# A nanobody against a Maricaulaceae DUF86 protein

A glutamate projects from a helix of the DUF86 domain-containing protein from Maricaulaceae, beside a hydrophobic pocket, and four consecutive CDR3 residues of the starting nanobody hydrogen-bond to it. All structures and mutation effects here come from computation, not from experiment.

Target sequence: MSRRSDHDWLADVLAEATLLASAIDTVSIAQFRDDPILQRAVQHKLQTIGEAAGKTSDETLAAIPDVPWPQVRGMRNRIVHGYFGIDPKTIWRTAVEEVPALAKAVRAYLDRNA

Starting nanobody: EVQLVESGGGLVQPGGSLRLSCAASGVTFRIIYMGWFRQAPGKGREFVATHSGFEGTTRTNYADSVKGRFTISRDNAGNSVYLQMNSLRAEDTAVYYCLFHELIPGSLFSAYKYWGQGTQVTVSS

Co-folded model of the target and the binder:
Amino acid sequence: MSRRSDHDWLADVLAEATLLASAIDTVSIAQFRDDPILQRAVQHKLQTIGEAAGKTSDETLAAIPDVPWPQVRGMRNRIVHGYFGIDPKTIWRTAVEEVPALAKAVRAYLDRNA
Amino acid sequence: EVQLVESGGGLVQPGGSLRLSCAASGVTFRIIYMGWFRQAPGKGREFVATHSGFEGTTRTNYADSVKGRFTISRDNAGNSVYLQMNSLRAEDTAVYYCLFHELIPGSLFSAYKYWGQGTQVTVSS
Repeated sequence: MSRRSDHDWLADVLAEATLLASAIDTVSIAQFRDDPILQRAVQHKLQTIGEAAGKTSDETLAAIPDVPWPQVRGMRNRIVHGYFGIDPKTIWRTAVEEVPALAKAVRAYLDRNA
Repeated sequence: EVQLVESGGGLVQPGGSLRLSCAASGVTFRIIYMGWFRQAPGKGREFVATHSGFEGTTRTNYADSVKGRFTISRDNAGNSVYLQMNSLRAEDTAVYYCLFHELIPGSLFSAYKYWGQGTQVTVSS
């Protein structure tokens, strides 16, 4: 029983990001706005991504400087403390536009350090 | 448009000190991340030190190779970052780059990113 490595945590980030992007790939903002269950599911996956990033060492995350890791790590706190103020359009755009960019950067890192 | 100006590089003897500075102008929103990276000849760019401040949390981190010798800091206005480099060694020779992340209002996973053009640090007898 070994502790999980930074590679393992980043693989979790990639897996969650990939599943999230797939789940909402064809979902319009209008559909997303009218689907509070999907909204909550997407928020939970964003939180999971943030938690896995939080378990990854700062040294490893610094090797992926194009990702704003402080914001990614802070996702859980923003969901817990403040999502009543985050509108569905912001959540949807994060999932559709920003999560794929995060996944691409993490995938590139894992490929280089396989 | 944000622009970064790096300064403080130069030639120094082993055991000496340098202080690097990186100042941002044209910043519209909050700078939430500042980092120093370096690239030695024939090597990839590597992490040296980072400072982030976001939602009341402040973190600083250093590469193992520089811990205890280098100190990252920022001014209170938040638009300048410094790297105090003490006890310099030949292996610290590299071009040093600063990186800033500027908050994008309404974004959860994105920031504007700015790289400096680099400043040369050479540690040689």

Numbering is sequential along each chain, with no antibody scheme, which makes that glutamate target E98. Mutations are always in the binder.

## 1. F54W/A111W

Predicted affinity falls sharply with F54W/A111W. In the starting design, CDR2's F54 rests against target P70, Q71 and R78, and CDR3's A111 against target P68. The candidate has no reliable pose, perhaps because one or both tryptophans are too bulky.

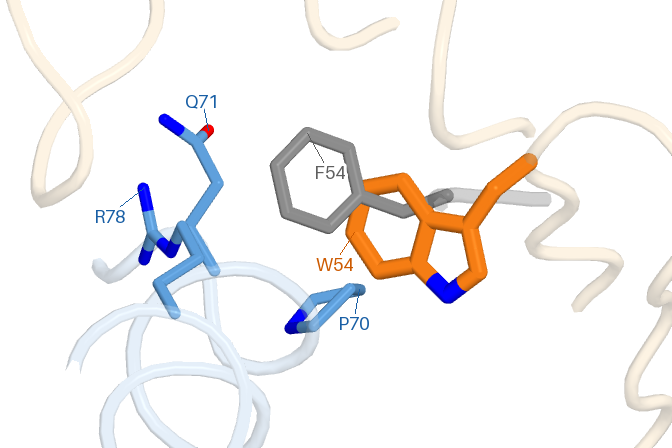
F54W laid onto the earlier pose, with the old side chain gray, the new one orange and target P70, Q71 and R78 blue. In every panel, a dashed line is a polar contact in that particular model; the text follows the consensus of the predictions, so the two can differ.

## 2. S110T

S110T, in CDR3, scores below the starting design. Threonine keeps serine's backbone hydrogen bonds to target Q71 and E98, along with its side-chain bond and packing to E98, so the contacts do not explain the loss.

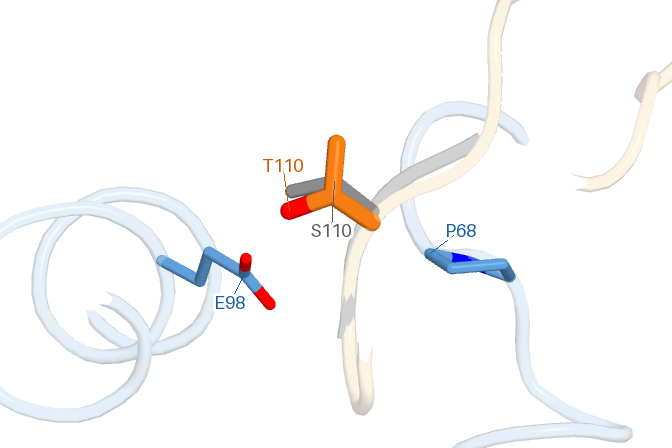
S110T beside target P68 and E98.

## 3. R59G

R59G is predicted to bind far more weakly than the starting design. This CDR2 arginine forms a salt bridge with target D58, despite lying near the positive target R73. Glycine removes the bridge and may loosen the backbone, and no dependable pose emerges.

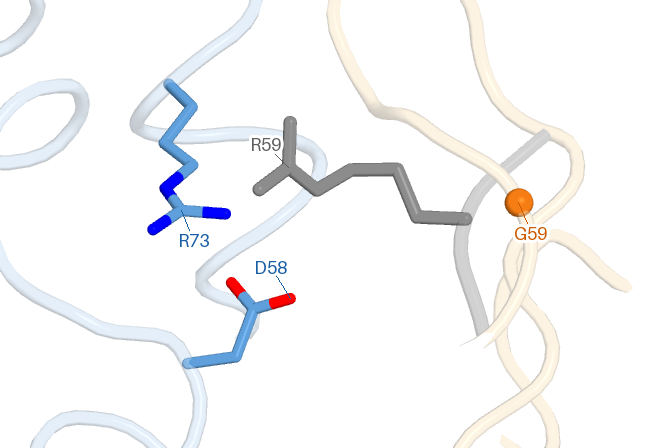
R59G with target D58 and R73.

## 4. H101I

With H101I, the modelled interaction gets much weaker. The CDR3 histidine hydrogen-bonds to the backbone of target P65 and leans on target P68. Isoleucine's side chain cannot make that bond, which may be why the binder's placement becomes uncertain.

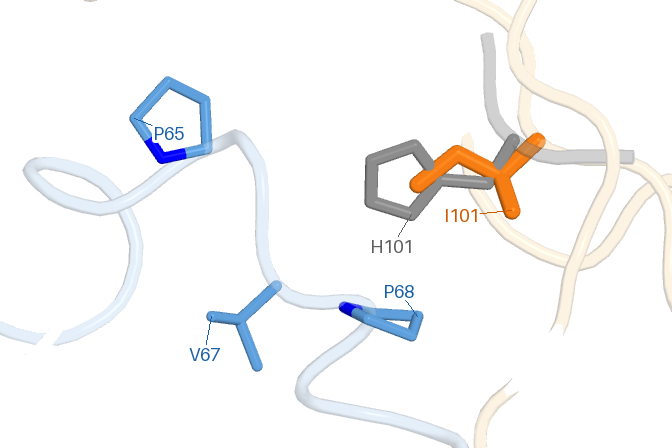
H101I near target P65, V67 and P68.

## 5. E55Y

E55Y is predicted to destabilize the complex greatly. CDR2's E55 lies against target R78 and forms a salt bridge with it. Neutral tyrosine yields no convincing pose, suggesting that the charge pairing matters.

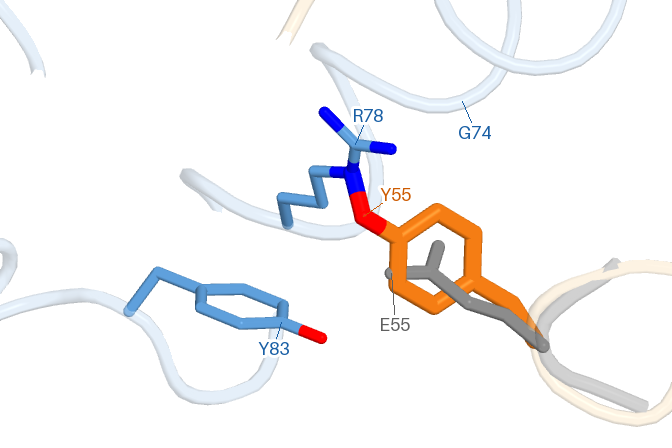
E55Y with target G74, R78 and Y83.

## 6. T58V/S107T

Predicted affinity rises with T58V/S107T, and both mutations are carried forward. CDR2 position 58 has no lasting target contact before or after. In CDR3, S107's hydrogen bond to target E98 gives way to threonine packing against target R93, T94 and E98.

The neighbours shift too. Binder L108 moves a backbone hydrogen bond from target E98 to T94, while binder F109 leaves target L46 and I49 and reaches P68 and Q71. A reseated loop could explain the gain, but neither mutation is tested alone.

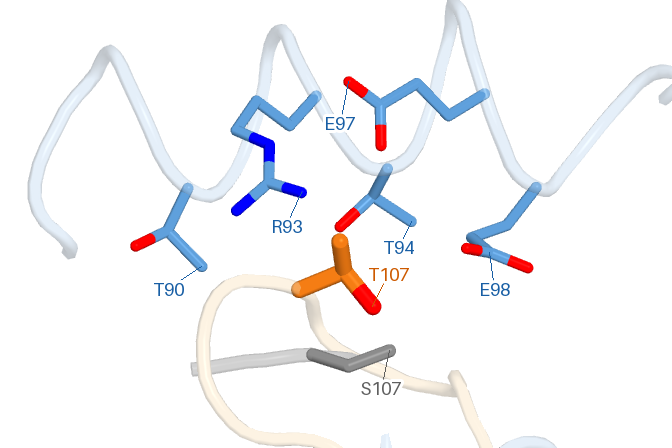
S107T among target R93, T94 and E98.

## 7. Y33R/S52T

Y33R/S52T scores far below the best design so far, now candidate 6. Y33 in CDR1 and S52 in CDR2 both touch target P70, and the candidate cannot be placed reliably. Aromatic rings pack well against proline, so losing tyrosine is a plausible cause, though threonine may contribute.

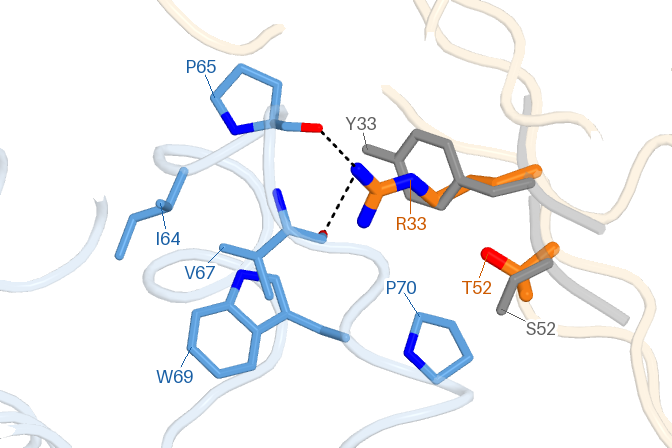
Y33R/S52T near target P65, W69 and P70.

## 8. A111F

A111F makes the modelled interaction much weaker. Alanine's methyl group sits against target P68, whereas phenylalanine leaves no credible pose. There seems to be little room here, which also fits the tryptophan in candidate 1.

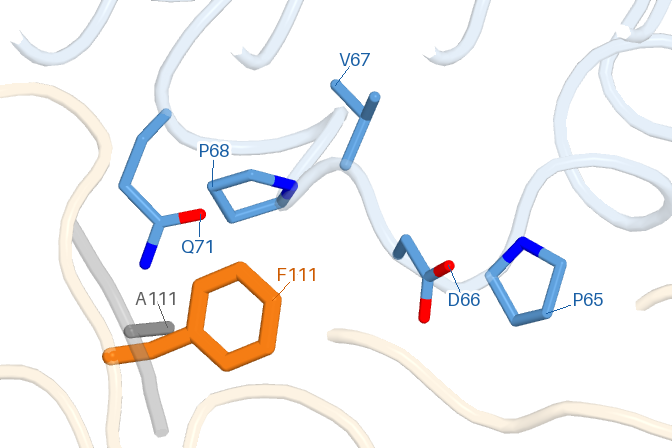
A111F beside target P68 and Q71.

## 9. E55K/R59Y

Predicted affinity falls steeply with E55K/R59Y. Both CDR2 salt bridges, to target R78 and D58, lose their binder partner, and lysine would put a positive charge beside R78. Either change could account for the unresolved pose.

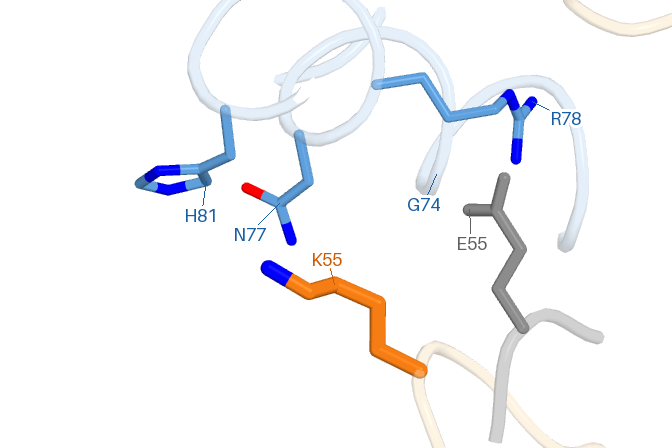
E55K with target N77, R78 and H81.

## 10. L108Y/F109R

L108Y/F109R is predicted to destabilize the complex severely. In CDR3, L108 covers target M75, I79, T90 and T94, while F109 fills a pocket that includes target V72, M75, V99 and L102. No trustworthy pose remains. Burying arginine's charge is probably costly, but its effect cannot be separated from tyrosine's.

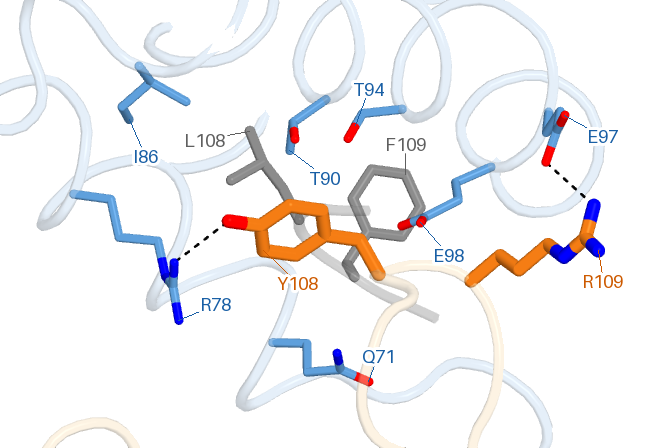
L108Y/F109R near target Q71, R78, T94 and E98.

## 11. L108R/S110G

L108R/S110G is predicted to bind far more weakly than the best design so far. Arginine brings charge to leucine's largely nonpolar patch, and glycine removes the hydroxyl that bonds to target E98. Either or both may explain why the binder finds no settled position.

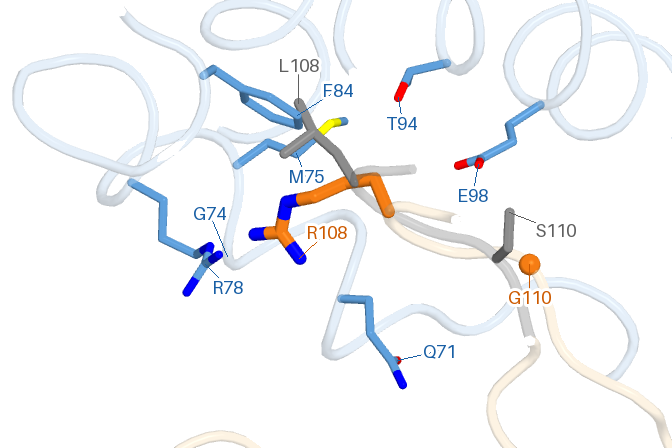
L108R/S110G with target M75, T94 and E98.

## 12. L108I

Predicted affinity falls with L108I. Isoleucine still touches target M75, T90 and T94, but loses target I79 and the backbone hydrogen bonds to R78 and T94. Binder G106 also loses a backbone bond to target R93, and binder T107 comes away from target R93 and T94. Branching nearer the backbone may disturb the loop.

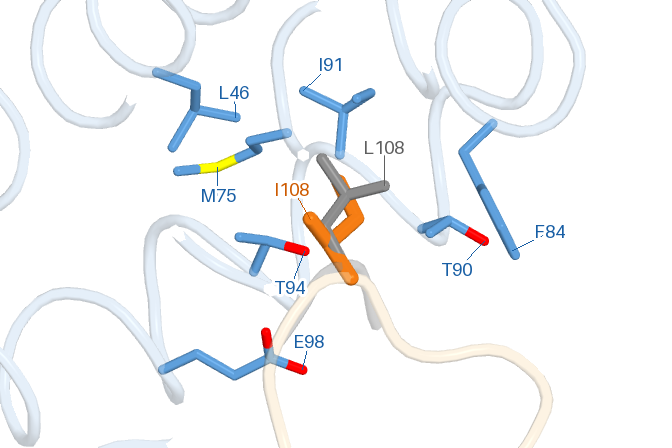
L108I among target M75, T90 and T94.

## 13. R59G/L99T

R59G/L99T scores far below the best design so far. It removes the salt bridge to target D58 and shortens the CDR3 side chain resting on target P65, leaving the pose in doubt. R59G alone has a similar effect in candidate 3, so little can be concluded about L99T.

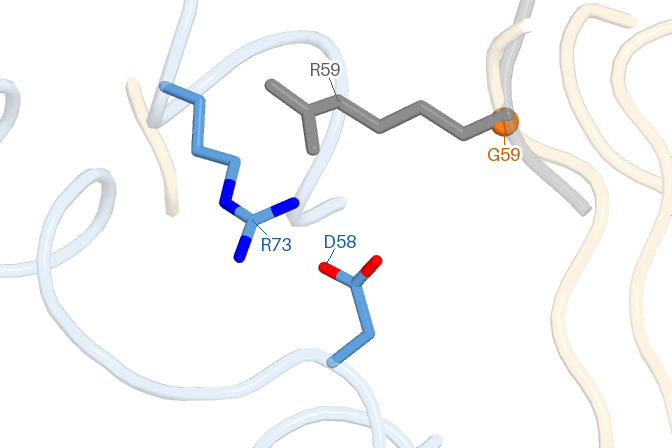
R59G laid onto the earlier pose, with target D58 and R73.

## 14. F109L

F109L is predicted to bind more tightly and joins the best design so far. Leucine keeps phenylalanine's contacts with target V72, M75, T94 and E98, while giving up P68, Q71, V99 and L102. The backbones of binder residues 108, 109 and 110 each gain a hydrogen bond to target E98.

The smaller side chain may let the loop close around the glutamate. That apparently outweighs binder T107's lost packing against target R93 and T94, and binder L108's lost backbone bond to T94.

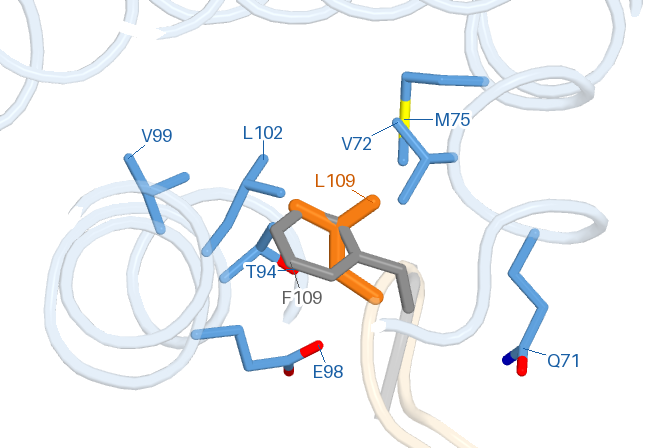
F109L among target V72, M75, T94 and E98.

## 15. R59S

The modelled interaction gets weaker with R59S. Arginine pairs with target D58 and here also rests against target R73, whereas serine only grazes D58. The missing salt bridge is again the likely cost, although the drop is smaller than with glycine in an earlier design.

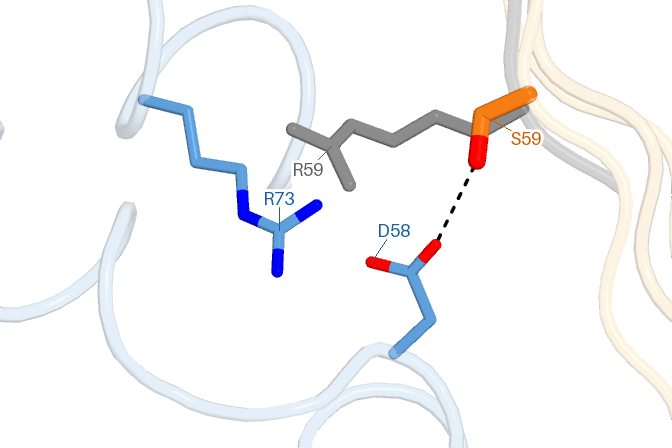
R59S with target D58 and R73.

## 16. T107R

T107R is predicted to stabilize the complex and is carried forward. Threonine by now only brushes the target. Arginine reaches target E97 to form a salt bridge and lies along target R93 and E98, while the backbones of binder R107 and L108 bond to target Q71. These gains seem to outweigh the nearby positive charge of R93 and the loss of binder K113's hydrogen bond to the backbone of target D66.

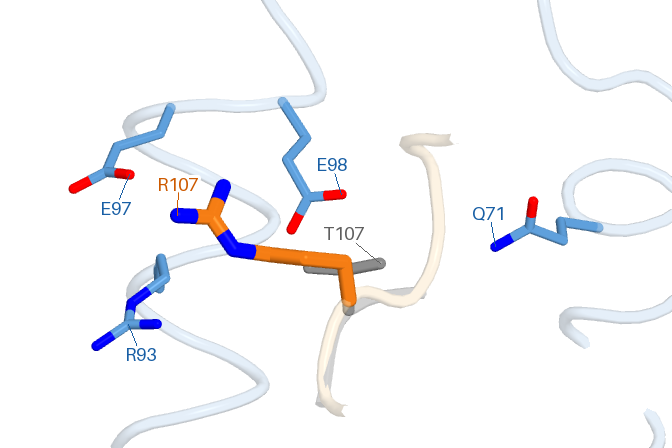
T107R with target Q71, R93, E97 and E98.

## 17. F54L

F54L scores below the best design so far. Leucine holds on to target P70 and Q71 but no longer reaches R78, suggesting that the ring's extent is useful. A new salt bridge from binder R107 to target E98 and the restored bond from binder K113 to target D66 do not compensate.

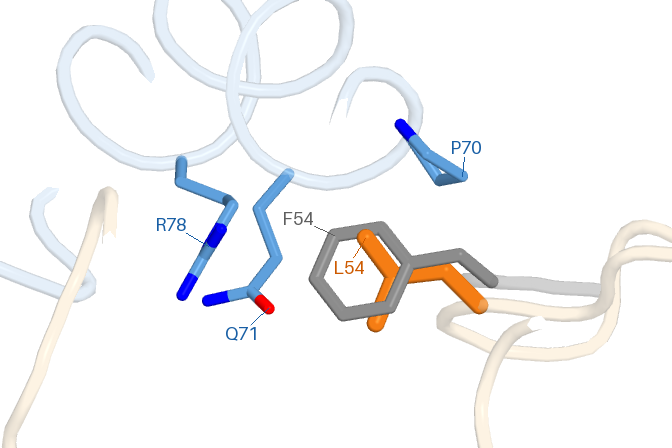
F54L beside target P70, Q71 and R78.

## 18. R59W

With R59W, predicted affinity falls a long way. Tryptophan lies against target D58 and P70, and binder L109 picks up target V99, but the D58 salt bridge is gone. Extra packing appears to be a poor substitute for the charge pair, even with no like charge left beside target R73.

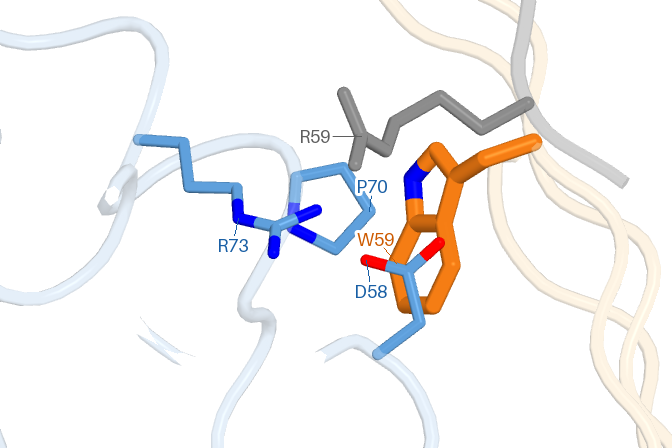
R59W with target D58, P70 and R73.

## 19. H101I/K113E

H101I/K113E is predicted to bind much more weakly. In CDR3, H101 bonds to the backbone of target P65, and K113 touches target D66. Glutamate could repel that aspartate, but H101I alone already leaves the pose uncertain in candidate 4, as the pair does here.

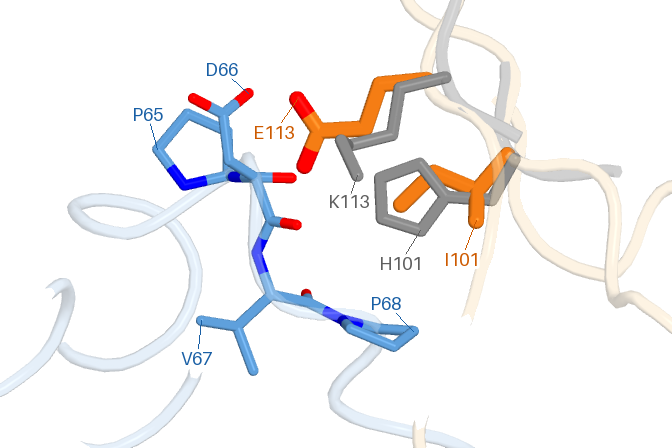
H101I/K113E laid onto the earlier pose, with target P65, D66, V67 and P68.

## The final design

The best design overall is candidate 16, carrying T58V/S107R/F109L relative to the start. It scores far above the starting nanobody, and its interface is predicted with confidence.

Final sequence: EVQLVESGGGLVQPGGSLRLSCAASGVTFRIIYMGWFRQAPGKGREFVATHSGFEGTVRTNYADSVKGRFTISRDNAGNSVYLQMNSLRAEDTAVYYCLFHELIPGRLLSAYKYWGQGTQVTVSS

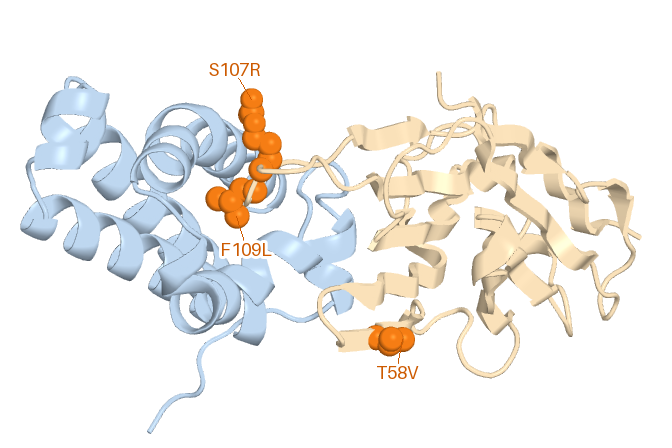
The whole final complex, with the target pale blue, the binder pale orange and the side chains that differ from the start as orange spheres.

## What this target wants from a binder

The predictions favor a CDR3 that surrounds target E98 with hydrogen bonds and fills the neighbouring pocket at V72, M75 and T94. In the binder, that means leucine over isoleucine at 108, leucine over phenylalanine at 109 and serine over threonine at 110, with arginine at 107 to reach target E97.

In CDR2, they favor complementary charges, with E55 facing target R78 and R59 facing target D58, plus phenylalanine at 54. Along the target's proline-rich stretch from P65 to P70, they favor keeping binder H101 as a hydrogen-bond donor, a small residue at 111 and, less certainly, Y33.

The changes to avoid are those that break either CDR2 salt bridge, remove the polar side chain at 101 or put a large ring at 111. Arginine at binder 108 or 109 also looks unfavorable, though that evidence comes only from paired mutations.